Designing a nanobody against Halanaerobium ArsR

The target is the regulatory protein ArsR from Halanaerobium: MTFFTSDKSSKIIEKNSAVLEEEAELLKALAHPVRLTIVKGLLAEEGCNVSEMQQCLDIPQSTLSQHLAKLRDAGILKSERNGLERHYFVVNDKAIKIIKTLSELEYSKEE

The starting nanobody is: EVQLLESGGGEVQPGGSLRLSCAASGFAFSRSLMSWYRQAPGKQREWVSTIWGGGITFYAESVKGRFTISRDNAKNTLYLQMSSLRAEDTAVYYCAKISFFNWFTGNIDPGYWGQGTLVTVKP

In silico complex, binder last:
Amino acid sequence: MTFFTSDKSSKIIEKNSAVLEEEAELLKALAHPVRLTIVKGLLAEEGCNVSEMQQCLDIPQSTLSQHLAKLRDAGILKSERNGLERHYFVVNDKAIKIIKTLSELEYSKEE
Amino acid sequence: EVQLLESGGGEVQPGGSLRLSCAASGFAFSRSLMSWYRQAPGKQREWVSTIWGGGITFYAESVKGRFTISRDNAKNTLYLQMSSLRAEDTAVYYCAKISFFNWFTGNIDPGYWGQGTLVTVKP
């Protein structure tokens, strides 16, 4: 084994690996058109309910539930029960900034 | 009960400016997506501009660079600053509260609407 090839790059990655892993998991959770749309909607108006999401997105409830679970497991969403409905809220600051940036760039793209 | 009341419409010369206002009550205005729509005589109601609860704004291509949507959350008031007005901007302008998912898919039927304010751009 040589000391030559691994030391410098490996040490930089090791020092930052927890942050990079968290950021990678965040990006993976956002990397789907339906999940991007869900997070945009929840940022556009707080507390949107599951019934409204499903009706407007026109997808099966099981598919919507899987997407919401992925977003919740990644720490992007929280939910609260309000009577018969469950309401979701975006709680991750990095996700908020990413989605705001993407949305602002979309505006300039419509030229 | 959701209530929306538009004001500020009137007659203006081409190239002129107007500022529309919409007084809102009965819901958490500061956290809501708000929109402006317009309807010219004999035409379907069309989307003009939207502002999210977080302040991000969107505009129809026909009004980009000429109209500015804004909100004052302390006063529960939505605004539309219109400039460089043209004859084709003549319409009744409506303040609307439409959920994101309905707005995103173009389904305006379940929205809440004001009574509208008339803007006339003279030839």

Numbering runs sequentially along each chain, not by an antibody scheme. All structures and binding changes here are computed predictions, not measurements.

The site centers on the target helix carrying Thr37 to Ala44 and the following loop, with Glu45 and Glu46. The binder's CDR1 and CDR2 make backbone hydrogen bonds there, and its Trp52 lies against target Lys40, Leu43, Ala44 and Ser103. From CDR3, Phe100 covers the same helix and Phe101 reaches across to target Cys56.

We begin with Gly54Ser in CDR2, where the glycine only grazes target Leu43. This mutation is expected to raise affinity, and the variant becomes the parent, the design on which further mutations are made. Ser54 rests against Leu43 and hydrogen-bonds to its backbone through both main chain and side chain, which probably anchors CDR2 at the end of the helix.

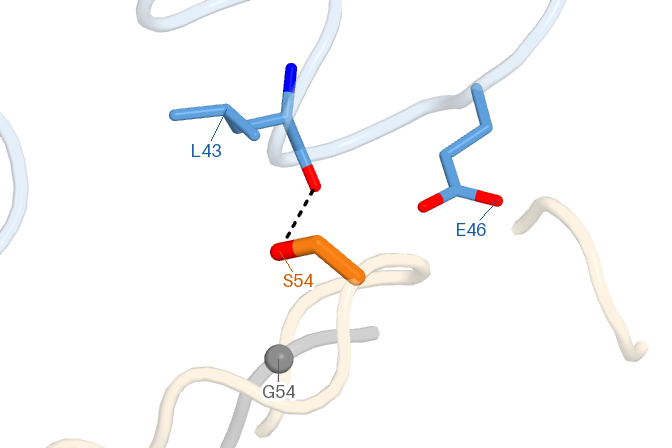
Gly54Ser beside target Leu43 and Glu46, with the old side chain gray, the new one orange and target residues blue. Each close-up shows one of several predicted models, with close polar atoms joined by dashes; the discussion ignores those that don't recur across predictions.

The next variant pairs Ser54Met, at that Leu43 contact, with Phe100Thr, replacing a ring that covers target Lys40, Gly41, Ala44 and Glu45. The predicted outcome is a loss of binding. Met54 lacks the side-chain hydrogen bond, Thr100 hardly reaches Glu45, and the pose shifts. Either mutation could be responsible.

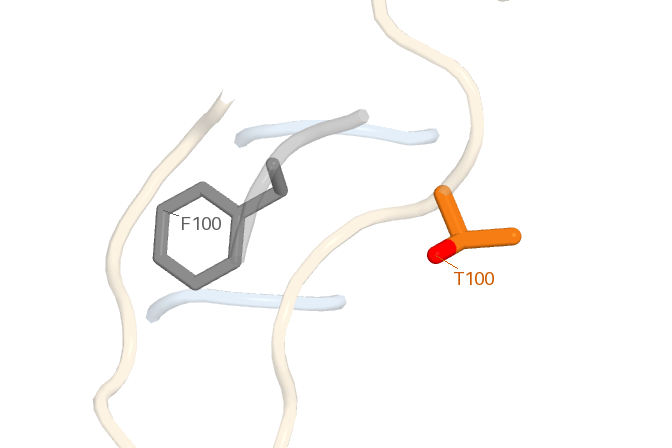
Phe100Thr, with the old binder laid onto the new pose.

Phe101Val, Thr105Arg and Pro110Arg come together in CDR3. Phe101 touches target Thr37, Cys56 and Leu57, while the other two have no lasting contact. The modelled consequence is stronger binding, and this becomes the parent. Val101 keeps only Cys56, Arg105 hydrogen-bonds to the backbone of target Gln55, and Arg110 finds no partner. Binder Trp47 and Trp52 gain packing on the target's C-terminal helix, so the nanobody may sit better overall, though no single mutation can take the credit.

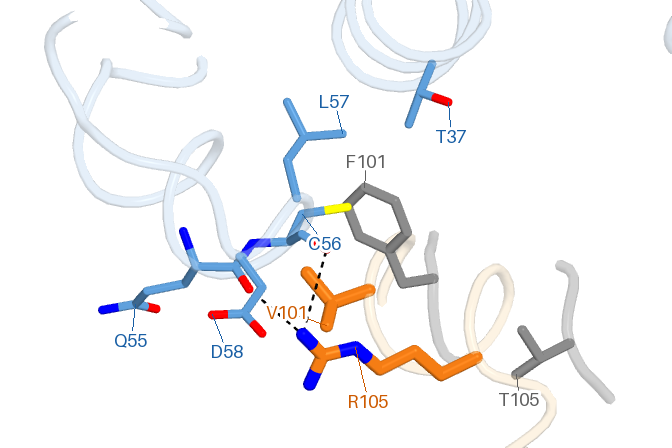
Phe101Val and Thr105Arg with target Thr37, Gln55, Cys56 and Leu57.

Val101Leu lengthens the side chain resting on target Cys56. It is predicted to leave the nanobody binding less tightly. Leucine still touches Cys56, but binder Phe58 loses target Tyr107, and binder Ala60 and Glu61 lose target Glu111. The extra length may disturb the far side of the interface.

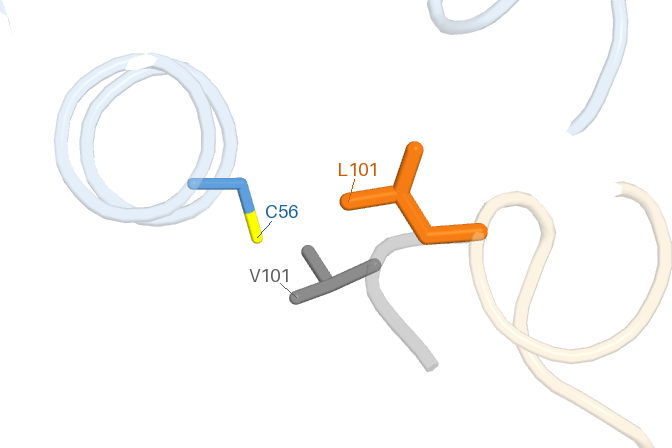
Val101Leu beside target Cys56.

Val101Leu returns at the Cys56 contact, now with Ser32Leu and Thr57Val. Ser32 brushes target Ala44, and Thr57 has no stable partner. Computed affinity after these mutations is reduced. Leu32 gains packing on target Glu45, but the Glu111 contacts disappear again, so Leu101 may account for the loss.

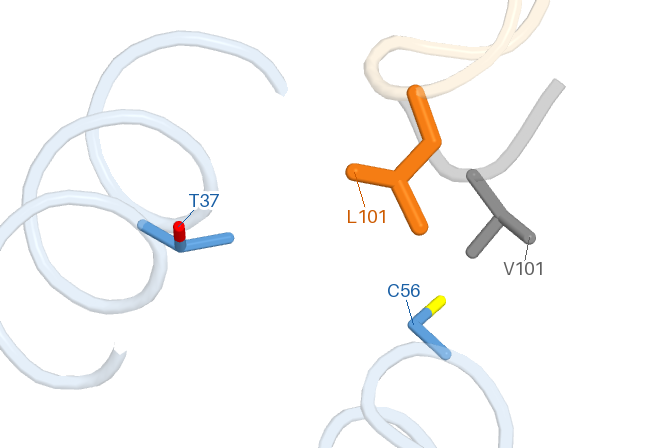
Val101Leu with target Thr37 and Cys56.

Another variant combines Thr50Arg, Ser54Asp and Phe104Arg. Thr50 just reaches target Tyr107, Ser54 holds target Leu43, and Phe104 lies on target Thr37 and Cys56. Following these mutations, the modelled complex is far less stable. Arg50 and Asp54 form salt bridges with target Glu104 and Lys100, and Arg104 bonds to the Cys56 backbone. However, the pose shifts, the Leu43 bonds vanish, and binder Trp47 and Trp52 lose some of their former packing. The new charge pairs apparently cannot compensate.

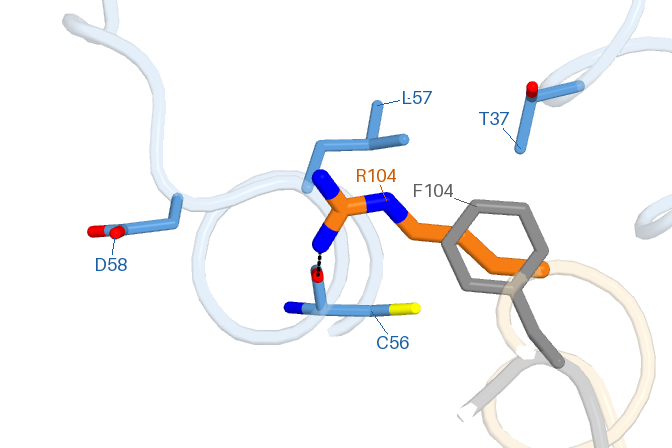
Phe104Arg with target Thr37, Cys56, Leu57 and Asp58.

Leu33Met and Phe104Leu change a CDR1 leucine that skims target Ala44 and Glu45, and the ring on target Thr37 and Cys56. The pair is expected to raise affinity and is carried forward as the parent. Met33 packs against Ala44 and restores a backbone hydrogen bond present at the start, while Leu104 scarcely meets Thr37. The contacts point toward Met33, but the two mutations are not separated.

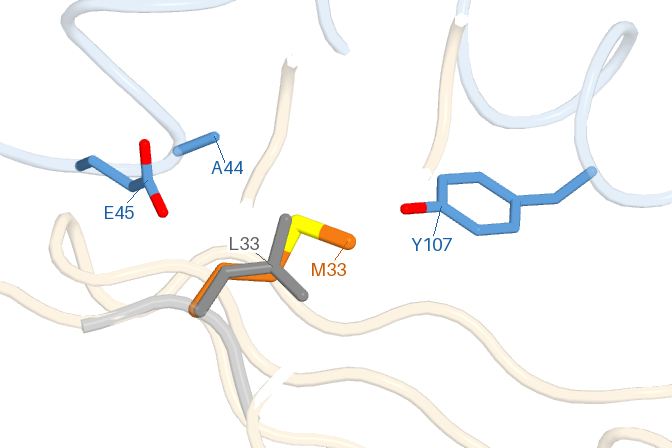
Leu33Met with target Ala44, Glu45 and Tyr107.

Arg105Lys alters a residue that now only grazes target Gln55 and Cys56. The predicted outcome is no real change in binding, and the parent stays. Lysine makes no lasting contact, suggesting that the arginine's light touch contributes little.

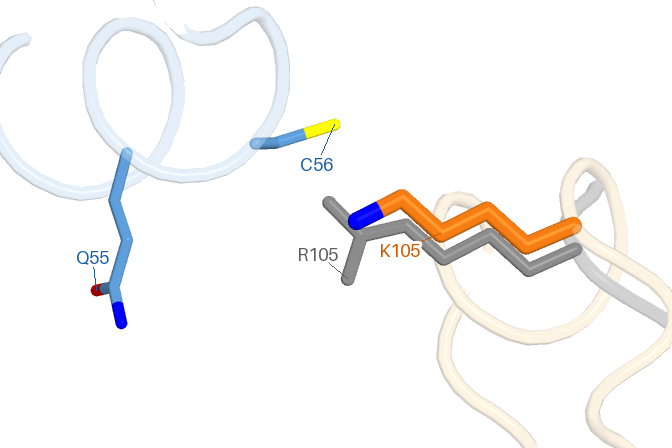
Arg105Lys near target Gln55 and Cys56.

Met33Val, Tyr59Asn and Leu104Arg alter the Ala44 contact and two residues that brush target Glu111 and Thr37, respectively. The computed consequence is preserved binding, with no change of parent. Val33 packs against target Ala44 and Glu45 without the backbone bond, Asn59 sits free, and Arg104 hydrogen-bonds to Thr37. Gains and losses may cancel.

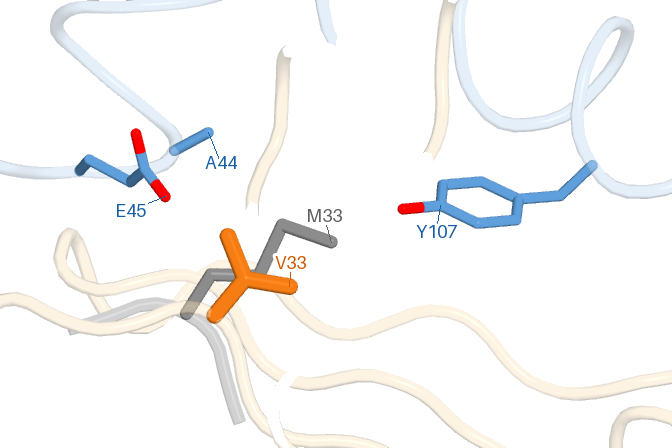
Met33Val with target Ala44, Glu45 and Tyr107.

Next are Met33Leu, Ser54Tyr and Arg110Asn. Met33 and Ser54 hold target Ala44 and Leu43, while Arg110 has no steady partner. The variant is predicted to bind less tightly. Leu33 keeps the Ala44 contacts and Asn110 remains free. Tyr54 reaches target Ile96 but gives up serine's side-chain hydrogen bond, a plausible cause, and binder Glu61 also loses its bond to target Glu111.

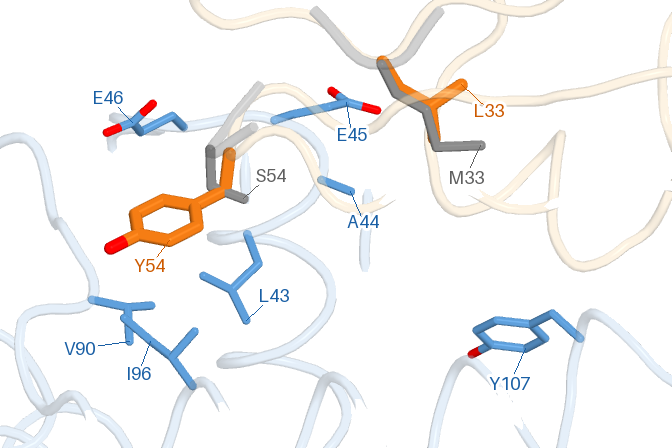
Ser54Tyr and Met33Leu with target Leu43, Ala44, Glu46 and Ile96.

Arg31Lys, Met33Leu and Ser54Gly change three residues bonded to the backbone of target Glu46, Ala44 and Leu43, respectively. Predicted affinity afterward is reduced. Lys31 keeps arginine's contacts, but Leu33 loses the Ala44 bond, Gly54 retains only its main-chain bond, and the bond to target Glu111 goes again. The two reversions seem the likelier cause.

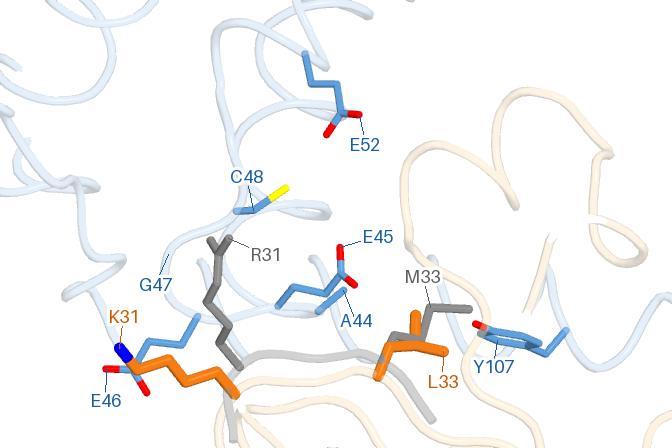
Arg31Lys and Met33Leu with target Ala44, Glu45 and Glu46.

Ser32Asp, Met33Gln and Ser99Gly replace the methionine on target Ala44 and two serines that lightly touch target Ala44 and Glu45. Following these mutations, the complex is predicted to be less stable. Gln33 preserves the Ala44 contacts, but Asp32 puts a negative charge near Glu45. Repulsion may help explain why binder Arg31 and Phe100 lose packing on target Glu46 and Ala44.

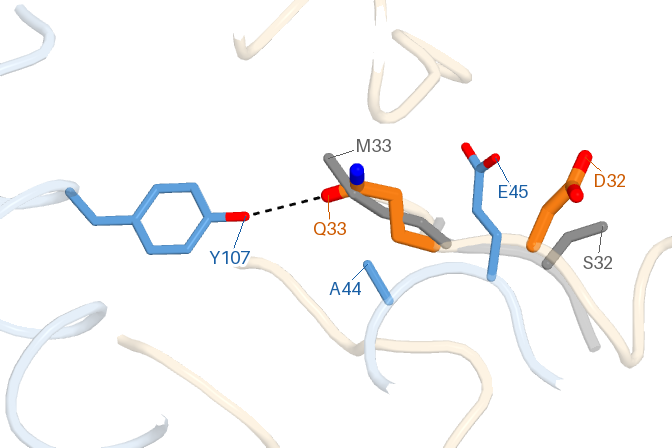
Met33Gln and Ser32Asp with target Ala44, Glu45 and Tyr107.

Ser54Met now comes alone, replacing the serine that bonds to target Leu43 and rests against Glu46. It is expected to lower affinity. Methionine keeps the main-chain bond and Leu43 packing but loses the side-chain bond and the Glu46 contact. As the other substitutions here suggest, a small hydroxyl seems to suit this exposed backbone better than bulk does.

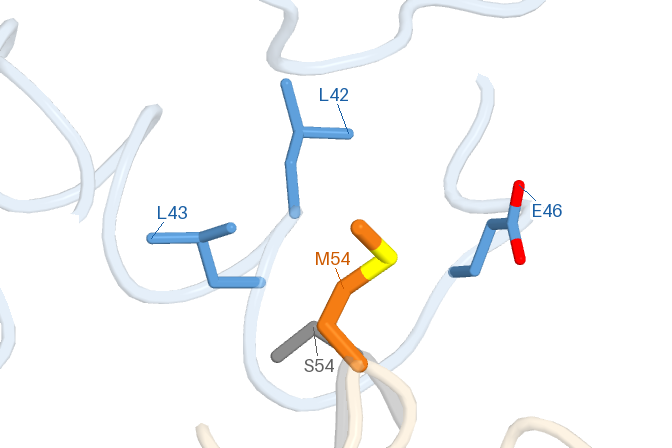
Ser54Met with target Leu42, Leu43 and Glu46.

Ser99Phe, Phe100Leu and Trp103Phe rework CDR3, where Ser99 skims target Glu45, Phe100 covers the central helix and Trp103 touches target Tyr107. The modelled outcome is no real change in binding, so the parent stays. Phe99 has no steady contact, Leu100 meets target Gly41, Glu45 and Cys56, and Phe103 takes over target Lys40 and Ala44. This shared coverage, plus a new salt bridge from binder Lys97 to Glu45, may make up for the missing ring.

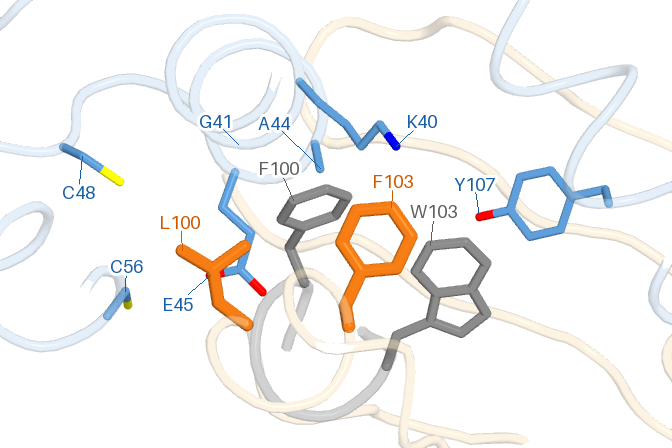
Phe100Leu and Trp103Phe with target Lys40, Gly41, Ala44, Glu45, Cys56 and Tyr107.

Phe58Gln and Phe100His replace two rings, one on target Ser103, Glu104 and Tyr107, the other on the central helix. The predicted consequence is greatly weakened binding. His100 keeps most of the old contacts, whereas Gln58 holds only Ser103. The pose shifts, and binder Thr50 and Trp52 lose Tyr107. Disruption of this aromatic cluster is the likelier cause, although histidine may contribute.

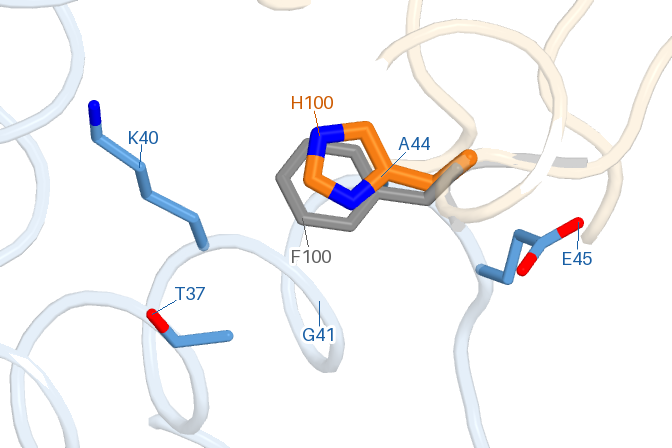
Phe100His with target Lys40, Gly41, Ala44 and Glu45.

Thr57Arg changes a CDR2 residue in glancing contact with target Lys100. The variant is predicted to bind about as tightly and is not kept. Arg57 finds no stable partner, so this position probably matters little.

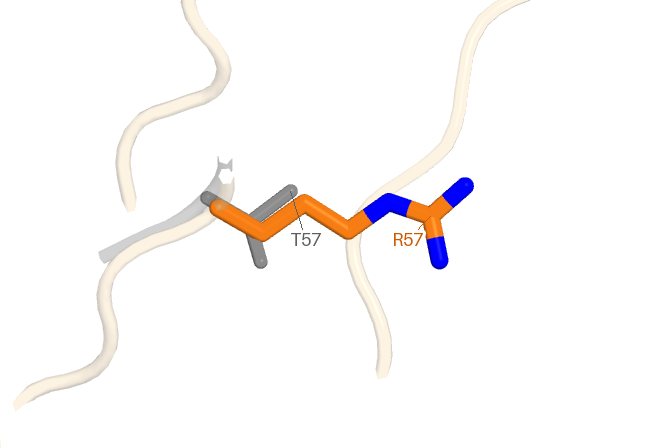
Thr57Arg in the binder.

The best design carries Leu33Met, Gly54Ser, Phe101Val, Phe104Leu, Thr105Arg and Pro110Arg. Its interface is modelled with confidence, and it is predicted to bind far better than the starting nanobody.

Its sequence is: EVQLLESGGGEVQPGGSLRLSCAASGFAFSRSMMSWYRQAPGKQREWVSTIWGSGITFYAESVKGRFTISRDNAKNTLYLQMSSLRAEDTAVYYCAKISFVNWLRGNIDRGYWGQGTLVTVKP

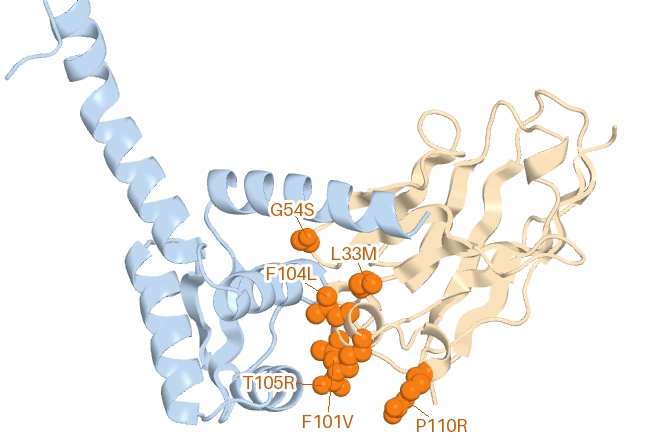
The final complex, with the target pale blue, the binder pale orange and side chains that differ from the start as orange spheres.

The predictions favor a binder that hydrogen-bonds to the target backbone at Leu43, Ala44 and Glu46, using binder positions 31, 33, 53 and 54. Serine at 54 is the clearest preference. Methionine suits 33, though that evidence comes only from combined mutations. The predictions also favor aromatic side chains at binder positions 47, 52 and 58 around target Tyr107, hydrophobic cover of the central helix from Phe100 or its neighbors, and a compact valine at 101 against target Cys56. Binder positions 57 and 105 appear tolerant. They argue against replacing Ser54 or putting leucine at 101 and, less directly, against an acidic residue near target Glu45, polar replacements for binder Phe58 and Phe100, and salt bridges gained at the expense of backbone bonds and aromatic packing.